# Substitutions in a helical minibinder against ribosomal protein uS15

The target is small ribosomal subunit protein uS15: MALSKEQKTETLKEFGLHETDTGSPEAQIALLTVRIRQLTEHLKYHKHDHHSRRGLLLLVGRRKGLLKYLAENNVDRYRSLIERLGLRR

The starting design is a 63-residue minibinder: SLSKEERVEAILEDEREALADVVKYYREDIEEGDEEGIREMIEVLEELRRFYAELIEKVLRSN

The predicted pose of the binder on its target:
């Protein structure tokens, strides 16, 4: 399940390090989080959609790795991002 | 602060957890011998390993 151009642009504008940021951990984690949420909702109604299940597992694993990388590289940026995205409780 | 070696080791440990979670999701496919499900699992495992290798490279190339 892919993001629209508008959703991607809005996500990058809000969470990227600068307006054209597509490569920072923050930008990537934000894009993954939006896609994960969309795909999680989709699977509530399409529980046997193995293609989407494969995609979700991949996105979750990628986000986990990026979050770990960011936390080890810059804990302040990590904490800020987690709070802004609502990822930890 | 952690050394590059310690950061790589932390990422490797995190990778182990991520891969284990994938295997757990496919437990029924494995037990039933569902070839299509097992193939999908292997593809996910391969792609995650590649992604984590990229993260490790970033650590090693960082300041």
């Amino acid at each position: 399940m892919a993001l629209s151009k508008e959703q991607k642009t809005e996500t990058l504008k809000e969470f990227g390090l600068h307006e054209t940021d597509t490569g920072s951990p923050e930008a990537q984690i934000a894009l993954l989080t939006v896609r994960i949420r969309q795909l999680t909702e989709h699977l509530k109604y399409h529980k046997h959609d193995h293609h989407s299940r494969r995609g979700l597992l991949l996105l979750v694993g990628r986000r986990k790795g990026l979050l770990k990388y960011l936390a080890e590289n810059n804990v302040d940026r990590y904490r800020s991002l987690i709070e802004r995205l609502g990822l930890r409780r | 602060s952690l050394s590059k070696e310690e950061r790589v080791e932390a990422i490797l440990e995190d990778e182990r957890e991520a891969l284990a979670d994938v295997v757990k999701y496919y437990r029924e496919d494995i037990e039933e011998g569902d070839e299509e499900g097992i193939r999908e699992m292997i593809e996910v495992l391969e792609e995650l390993r590649r992604f984590y290798a990229e993260l490790i490279e970033k650590v090693l190339r960082s300041n």

The site is a helical stretch of the target, from His50 to Asn73. Positively charged side chains run along it (Arg53, Arg54, Arg62, Lys64, Lys68), mixed with hydrophobic ones (Leu57, Leu58, Leu66, Tyr69). In the middle sit Gly61 and Gly65, which have no side chains and leave the backbone exposed. The binder lays two helices against this surface.

All structures here are predicted, and each effect comes from comparing computed interface scores rather than from measurement. Every mutant is built on the working design, the best so far, and compared with it. Substitutions are always in the binder.

## Glu17→Phe and Tyr26→Met

What happens when Glu17→Phe and Tyr26→Met enter the first helix? The mutant is predicted to bind more weakly. Glu17 forms a salt bridge with the target's Lys64, which the uncharged phenylalanine only grazes. Tyr26 rests against the target's Leu57, while methionine finds no lasting partner. The binder's Asp14 also loses its salt bridge to Lys64, and Ala18 its contact there. The weakened hold on that lysine may explain the drop, and the starting design stays.

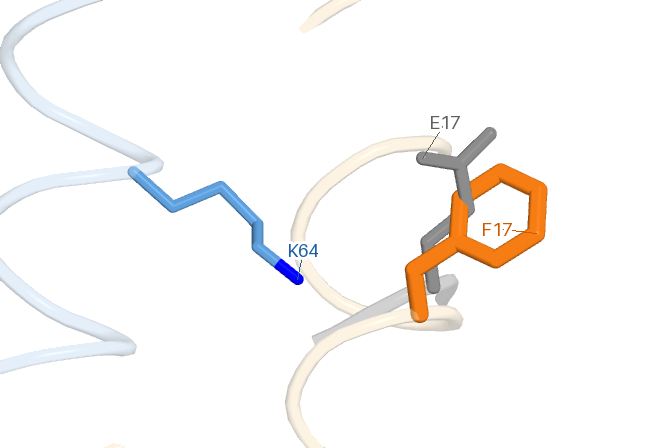
Glu17→Phe beside Lys64, with the old side chain in gray, the new one in orange and the target's residues in blue. The close-ups each come from a single predicted structure, whose polar contacts are dashed; the discussion ignores those that don't recur across predictions.

## Ala10→Gly and Val44→Ile

How does the design respond to Ala10→Gly in the first helix and Val44→Ile in the second? It scores above the starting design. Position 10 only brushes the target's Lys68 and Glu72, before and after. Val44 lies against the target's Arg54 and Leu58, and isoleucine, one carbon larger, also reaches Leu57.

Elsewhere, the binder's Tyr52 gains a hydrogen bond to the backbone of Gly61, Leu2 meets Glu72, and Glu17 settles against Lys64. The Asp14–Lys64 and Asp29–Arg53 salt bridges go, as does Ala18's contact with Lys64. A snugger fit along the leucines is plausible, though neither substitution can be credited alone. Both are carried into the new working design.

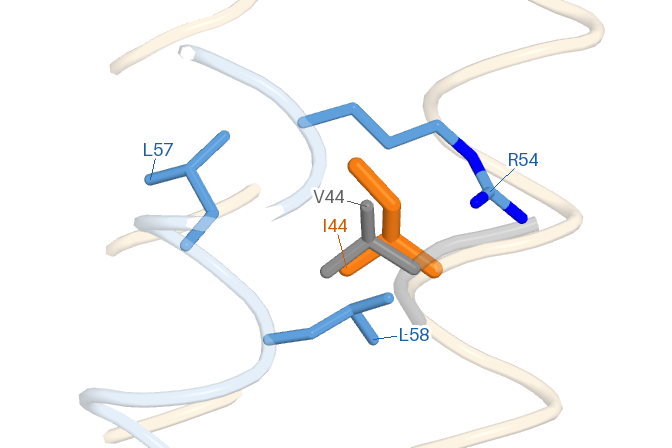
Val44→Ile with the target's Arg54, Leu57 and Leu58.

## Glu40→Tyr and Lys58→Tyr

Can the second helix take Glu40→Tyr and Lys58→Tyr? The mutant scores far below the working design, and the prediction cannot place it reliably on the target. Glu40 ordinarily lies against the target's Arg54, and Lys58 against its Tyr69. Rigid rings may fit poorly where flexible, charged chains sat, but without a trustworthy structure that is a guess.

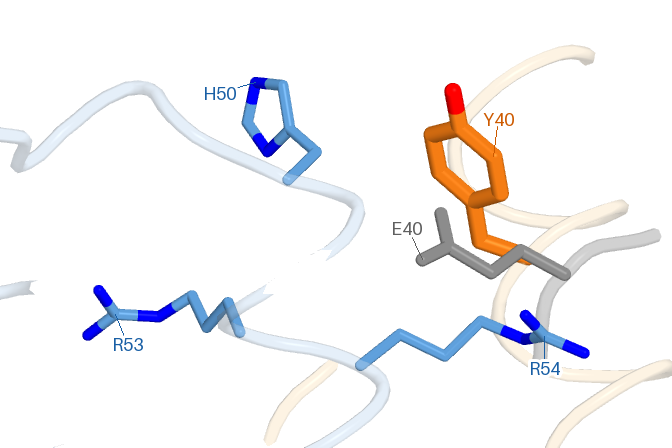
Glu40→Tyr near the target's His50, Arg53 and Arg54.

## Glu43→Ser and Tyr52→Phe

What about Glu43→Ser with Tyr52→Phe, both in the second helix? The pair is expected to hurt badly, and no dependable binding arrangement emerges. In the working design, Glu43 forms a salt bridge with the target's Arg54, while Tyr52 covers Gly65 and hydrogen-bonds to the backbone of Gly61 and Gly65. Serine lacks the charge and phenylalanine lacks the hydroxyl, so either loss could be responsible.

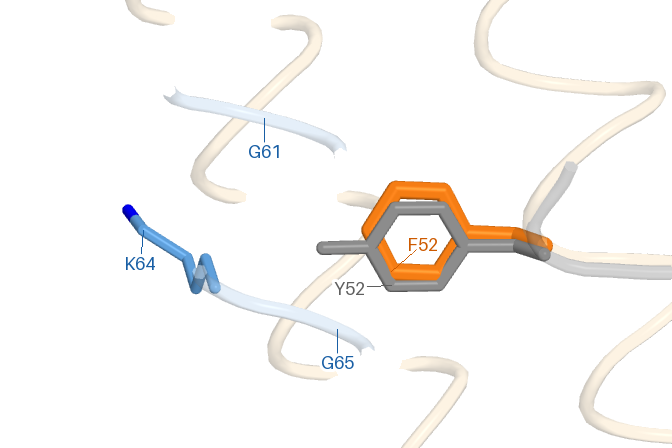
Tyr52→Phe with the target's Gly61, Lys64 and Gly65.

## Tyr25→Trp and Tyr52→Asp

Suppose each helix gives up a tyrosine, through Tyr25→Trp and Tyr52→Asp: what follows? This is expected to be a much weaker binder, with its position on the target uncertain. Tyr25 normally hydrogen-bonds to the target's Arg53 and leans on Arg53 and Leu57, a space tryptophan may overfill. Aspartate at 52 is probably too short to reach the glycines, and it cannot donate a hydrogen bond to a backbone carbonyl.

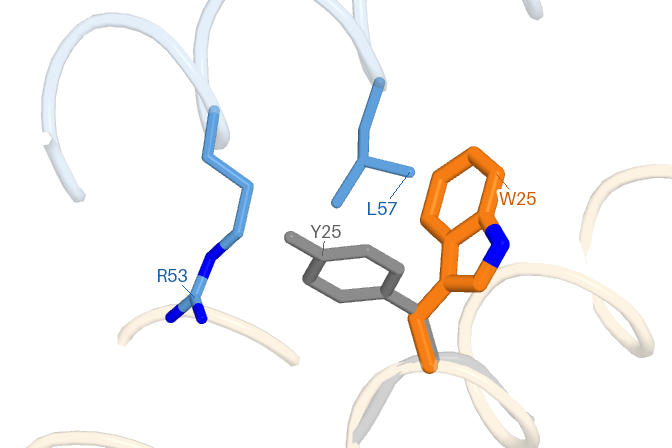
Tyr25→Trp near the target's Arg53 and Leu57, with the mutant laid onto the earlier design's pose.

## Ala18→Leu and Glu47→Leu

Does a leucine in each helix, Ala18→Leu and Glu47→Leu, help or hurt? It is expected to hurt greatly, and the modelled complex becomes unreliable. Ala18 sits at the fringe of the target's Gly61 and Lys64. Glu47 lies over Leu58 and forms salt bridges with Arg54 and Arg62. Leucine might suit Leu58, but it leaves those arginines without a shared counter-charge, a likely cost alongside any crowding at 18.

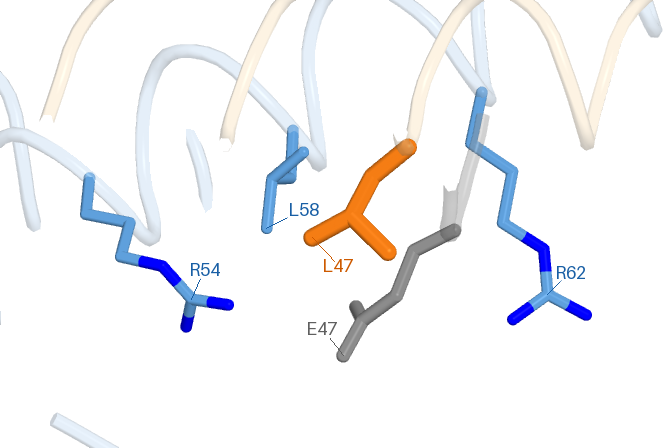
Glu47→Leu with the target's Arg54, Leu58 and Arg62.

## Glu40→Ala and Leu48→Asn

Where do Glu40→Ala and Leu48→Asn leave the second helix? The mutant lands far below the working design, with no convincing placement on the target. Alanine trims away most of the side chain that met the target's Arg54. Leu48 fits against Leu58 and Gly61, and asparagine there would presumably bury a polar amide in a largely nonpolar spot.

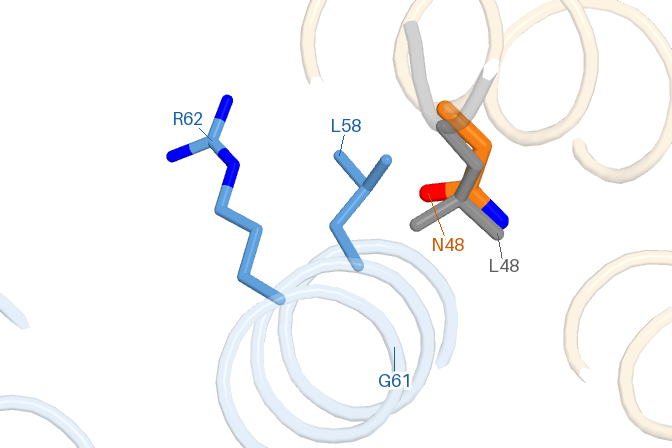
Leu48→Asn with the target's Leu58, Gly61 and Arg62.

## Asp14→Asn and Leu48→Thr

And if Asp14→Asn in the first helix is paired with Leu48→Thr in the second? Predicted binding is far weaker, and again the binder cannot be positioned with confidence. Asp14 lies against the target's Lys64 and Lys68, and asparagine keeps its shape without its charge. Threonine is shorter and more polar than leucine and may leave a gap over Leu58 and Gly61. Position 48, shared with the previous mutant, is the natural suspect.

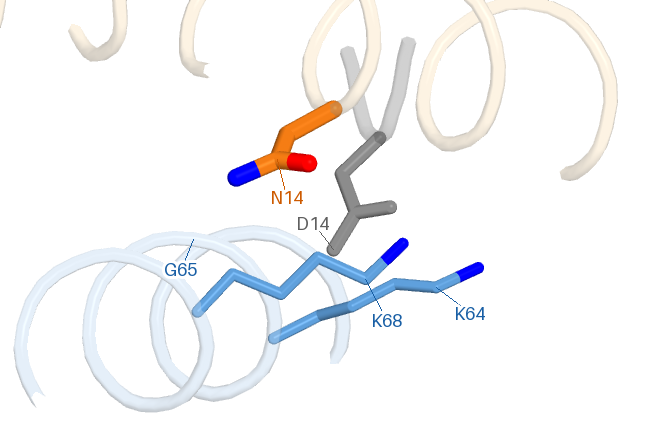
Asp14→Asn with the target's Lys64, Gly65 and Lys68.

## Asp14→Ser and Leu45→Met

What do Asp14→Ser in the first helix and Leu45→Met in the second bring? The mutant is predicted to bind more tightly. Serine touches the target's Lys64 and Lys68 just as aspartate does, so a negative charge appears unnecessary here. Neither leucine nor methionine at 45 keeps steady contact with the target. The contacts do not explain the gain, and it could come from either substitution. Both join the working design.

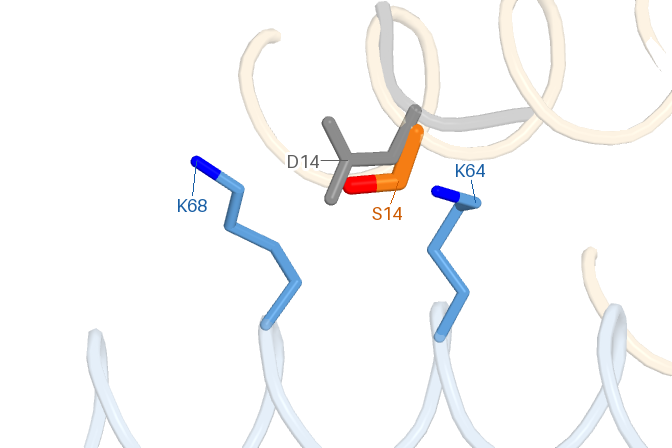
Asp14→Ser with the target's Lys64 and Lys68.

## Ile11→Leu and Tyr25→Glu

How do Ile11→Leu and Tyr25→Glu, both in the first helix, compare? They score about level with the working design, which is kept. Ile11 only skims the target's Lys68, Tyr69 and Glu72, whereas leucine rests firmly on Lys68 and Tyr69. Glutamate at 25 keeps tyrosine's contacts with Arg53 and Leu57 and trades the hydrogen bond to Arg53 for a salt bridge. The binder's Glu40 also pairs with Arg54. Exposed salt bridges compete with water, which may be why these add so little.

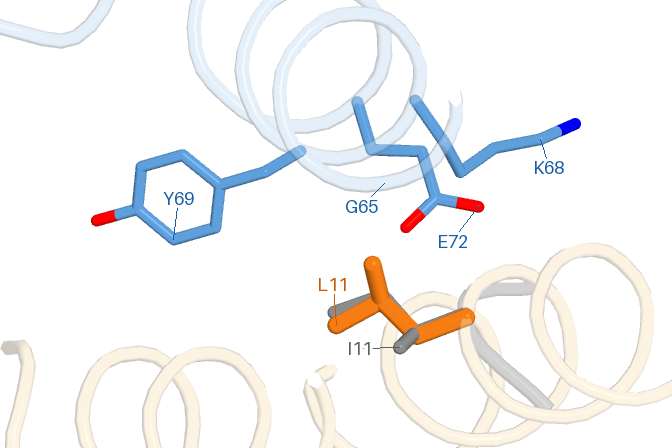
Ile11→Leu with the target's Gly65, Lys68, Tyr69 and Glu72.

## Ile11→Leu and Asp21→Glu

Does Ile11→Leu fare differently with Asp21→Glu, further along the same helix? Predicted binding is again essentially unchanged, and neither is kept. Leu11 once more meets the target's Lys68 and Tyr69, and the binder's Leu55 picks up Leu66. Asp21 has only a glancing contact with Lys64, which glutamate does not sustain. With two different partners, the closer fit at 11 brings no evident benefit.

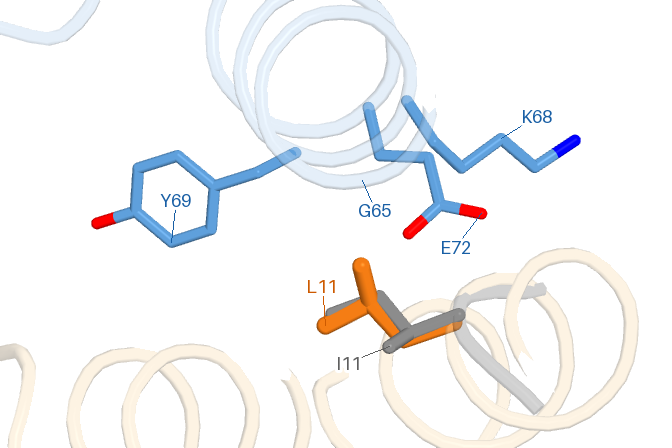
Ile11→Leu in this mutant, with the target's Gly65, Lys68, Tyr69 and Glu72.

## Tyr26→Leu and Ile44→Val

What if Tyr26→Leu accompanies Ile44→Val, which restores the starting residue? The mutant ties with the working design, so Tyr26 and Ile44 stay. Leucine at 26 loses touch with the target's Leu57, but valine now reaches Arg54, Leu57 and Leu58, just as isoleucine does. The binder's Asp29 regains its salt bridge to Arg53, Asp34 hydrogen-bonds to His50, and Glu40 leans on His50. These may offset a loss, but the tie cautions against crediting isoleucine alone for the earlier gain.

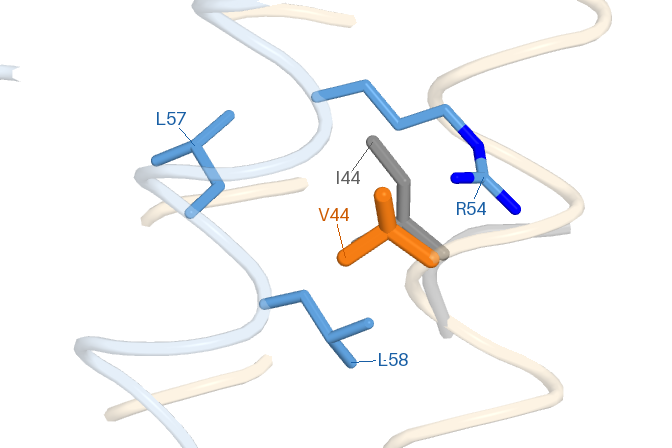
Ile44→Val with the target's Arg54, Leu57 and Leu58.

## Ala18→Leu and Leu48→Gln

How does the interface take Ala18→Leu together with Leu48→Gln? This is expected to be a weaker binder. Ala18 touches the target's Lys64, and leucine adds Gly61, while the binder's Glu17 lies less closely against Lys64. Glutamine keeps Leu48's contacts with Leu58 and Gly61 and adds hydrogen bonds to the backbone of Leu57 and Leu58. Those bonds may not repay the cost of burying an amide. Every polar replacement at 48 so far belongs to a losing mutant, though always with a second substitution.

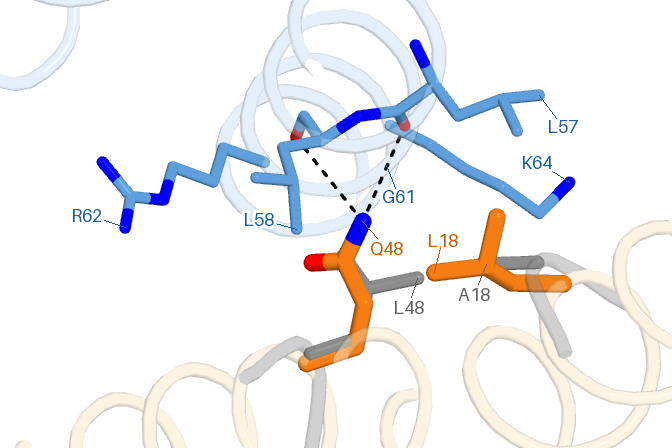
Leu48→Gln and Ala18→Leu with the target's Leu57, Leu58, Gly61, Arg62 and Lys64.

## Ser14→Glu and Phe51→Glu

What does a new glutamate in each helix do, with Ser14→Glu and Phe51→Glu? The mutant scores far below the working design. Glu14 keeps serine's contacts with the target's Lys64 and Lys68 and forms a salt bridge to Lys64. Glu51 forms one to Arg62, but gives up the contact that phenylalanine makes with Leu66. The binder's Glu47 also lets go of Arg54. Even on this positive surface, new charge pairs apparently cannot replace the hydrophobic cover of a ring.

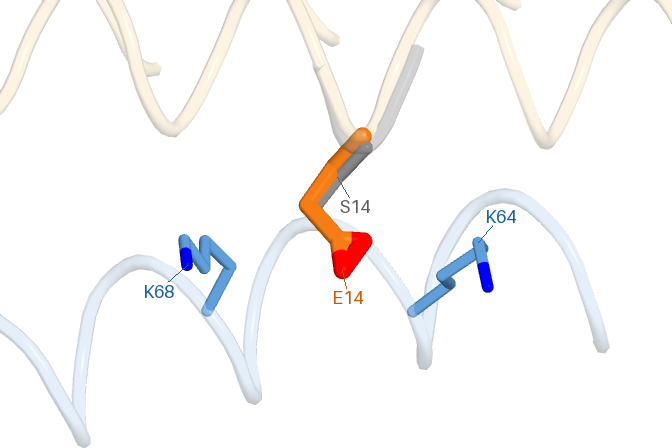
Ser14→Glu with the target's Lys64 and Lys68.

## Tyr25→Ile and Val59→Ile

Is anything gained by Tyr25→Ile in the first helix and Val59→Ile in the second? The pair is expected to make little difference and is not kept. Isoleucine at 25 holds on to the target's Leu57 but loses all of tyrosine's contact with Arg53, hydrogen bond included. At 59, either side chain rests on Tyr69. Both glutamate and isoleucine seem acceptable at 25, which suggests the Arg53 hydrogen bond is dispensable.

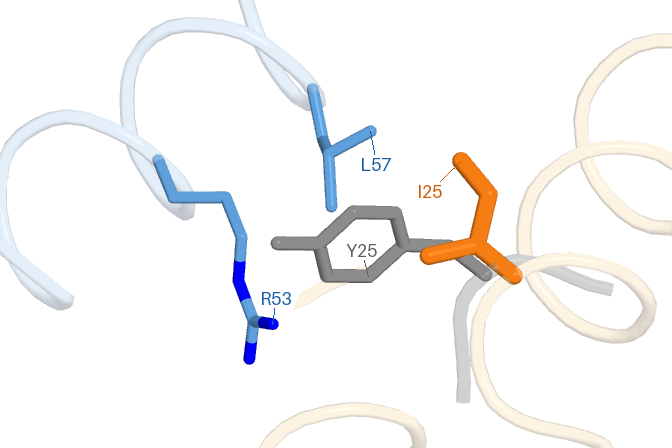
Tyr25→Ile with the target's Arg53 and Leu57.

## Ile44→Leu and Leu55→Pro

What becomes of the design with Ile44→Leu and Leu55→Pro in its second helix? It is predicted to bind far more weakly, and no credible complex is found. Ile44 sits against the target's Arg54, Leu57 and Leu58, and Leu55 covers Gly65. Leucine at 44 is a modest change of shape. Proline lacks the backbone NH that a helix needs and tends to kink it, making it the likelier cause.

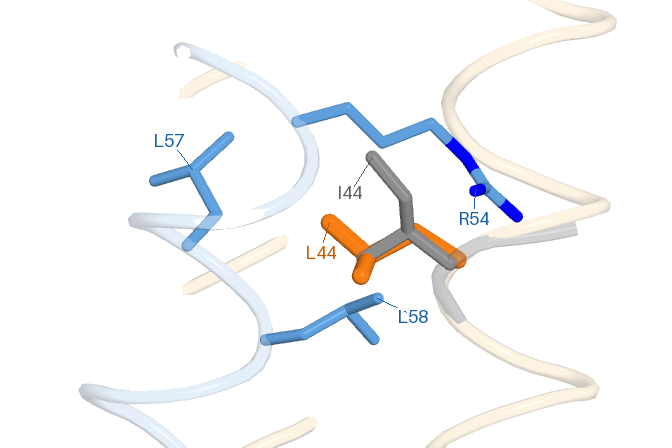
Ile44→Leu with the target's Arg54, Leu57 and Leu58.

## Arg7→Val and Phe51→Tyr

How about Arg7→Val early in the first helix, with Phe51→Tyr in the second? The mutant scores below the working design. Valine still touches the target's Glu72, though without arginine's complementary charge. Tyrosine keeps phenylalanine's contact with Arg62 but loses Leu66, just as glutamate does. A polar group may be unwelcome beside that leucine, although position 7 could share the blame.

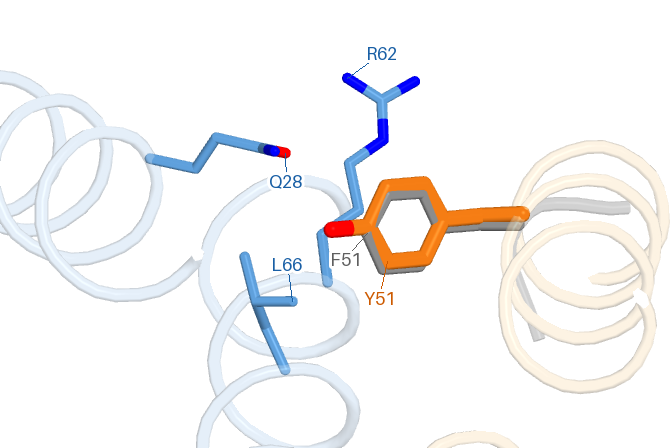
Phe51→Tyr with the target's Gln28, Arg62 and Leu66.

## Tyr52→Met and Val59→Tyr

What results when Tyr52→Met and Val59→Tyr move a tyrosine along the second helix? The move is expected to hurt severely. Methionine still covers the target's Gly65 but loses the backbone hydrogen bonds to Gly61 and Gly65. Tyr59 keeps valine's contact with Tyr69, reaches Asn73 and hydrogen-bonds to Glu72, and the binder's Leu55 gains Leu66. Meanwhile, Glu17 releases Lys64 and Glu47 loses its salt bridge to Arg62. Gains at the edge do not seem to offset losses at the centre. Every mutant lacking Tyr52 falls far behind, which points to its hydroxyl as an anchor.

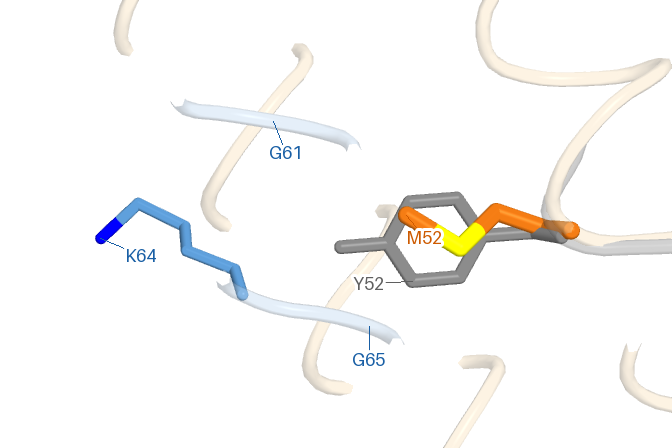
Tyr52→Met with the target's Gly61, Lys64 and Gly65.

## Glu6→Arg and Ser14→Ile

What do Glu6→Arg and Ser14→Ile do in the first helix? The mutant scores on a par with the working design, which stays. Position 6 only brushes the target's Glu72, whichever charge it carries. Isoleucine, like serine, lies against Lys64 and Lys68, presumably along their nonpolar stems. The binder's Asp21 gains a salt bridge to Lys64, while Glu17 sits less snugly against it. Position 14 thus seems to accept quite different side chains.

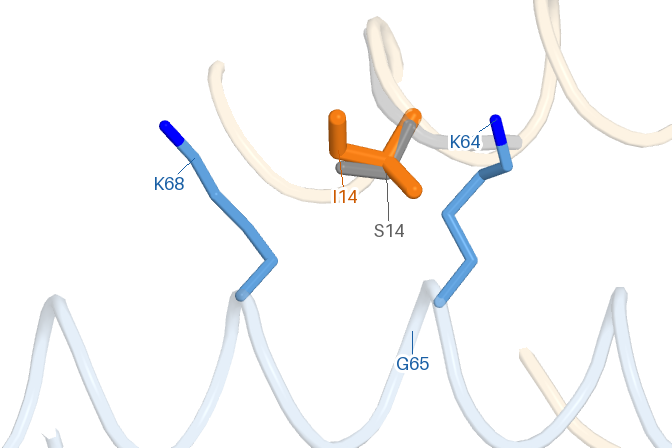
Ser14→Ile with the target's Lys64, Gly65 and Lys68.

## What this target wants from a binder

The best design overall carries Ala10→Gly, Asp14→Ser, Val44→Ile and Leu45→Met. It scores far above the starting design, and its interface is predicted with confidence.

Its sequence is: SLSKEERVEGILESEREALADVVKYYREDIEEGDEEGIREMIEIMEELRRFYAELIEKVLRSN

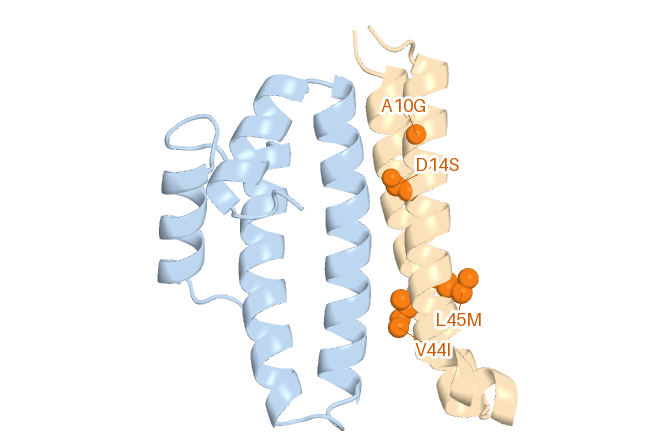
The final complex, with the target in pale blue, the binder in pale orange and the side chains that differ from the start as orange spheres.

Because substitutions come in pairs, each residue's role remains an inference. The predictions favor an unbroken second helix with a hydrophobic face: isoleucine or valine at 44 against the target's Leu57 and Leu58, Leu48 over Leu58 and Gly61, Phe51 reaching Leu66, and Leu55 over Gly65. At the centre they favor Tyr52, whose ring and hydroxyl suit the exposed backbone at the two glycines.

Around that core, they favor glutamate at 47 for the target's Arg54 and Arg62, and at 17 for Lys64, with a small residue at 18. Valine or isoleucine at 59 suits Tyr69. Positions 6, 11, 14, 21 and 25 appear more forgiving.

The predictions argue against replacing Tyr52, putting polar side chains at 48 or 51, removing the charge at 47, or placing proline in the second helix. Extra salt bridges and contacts at the rim do not appear to make up for a disturbed core.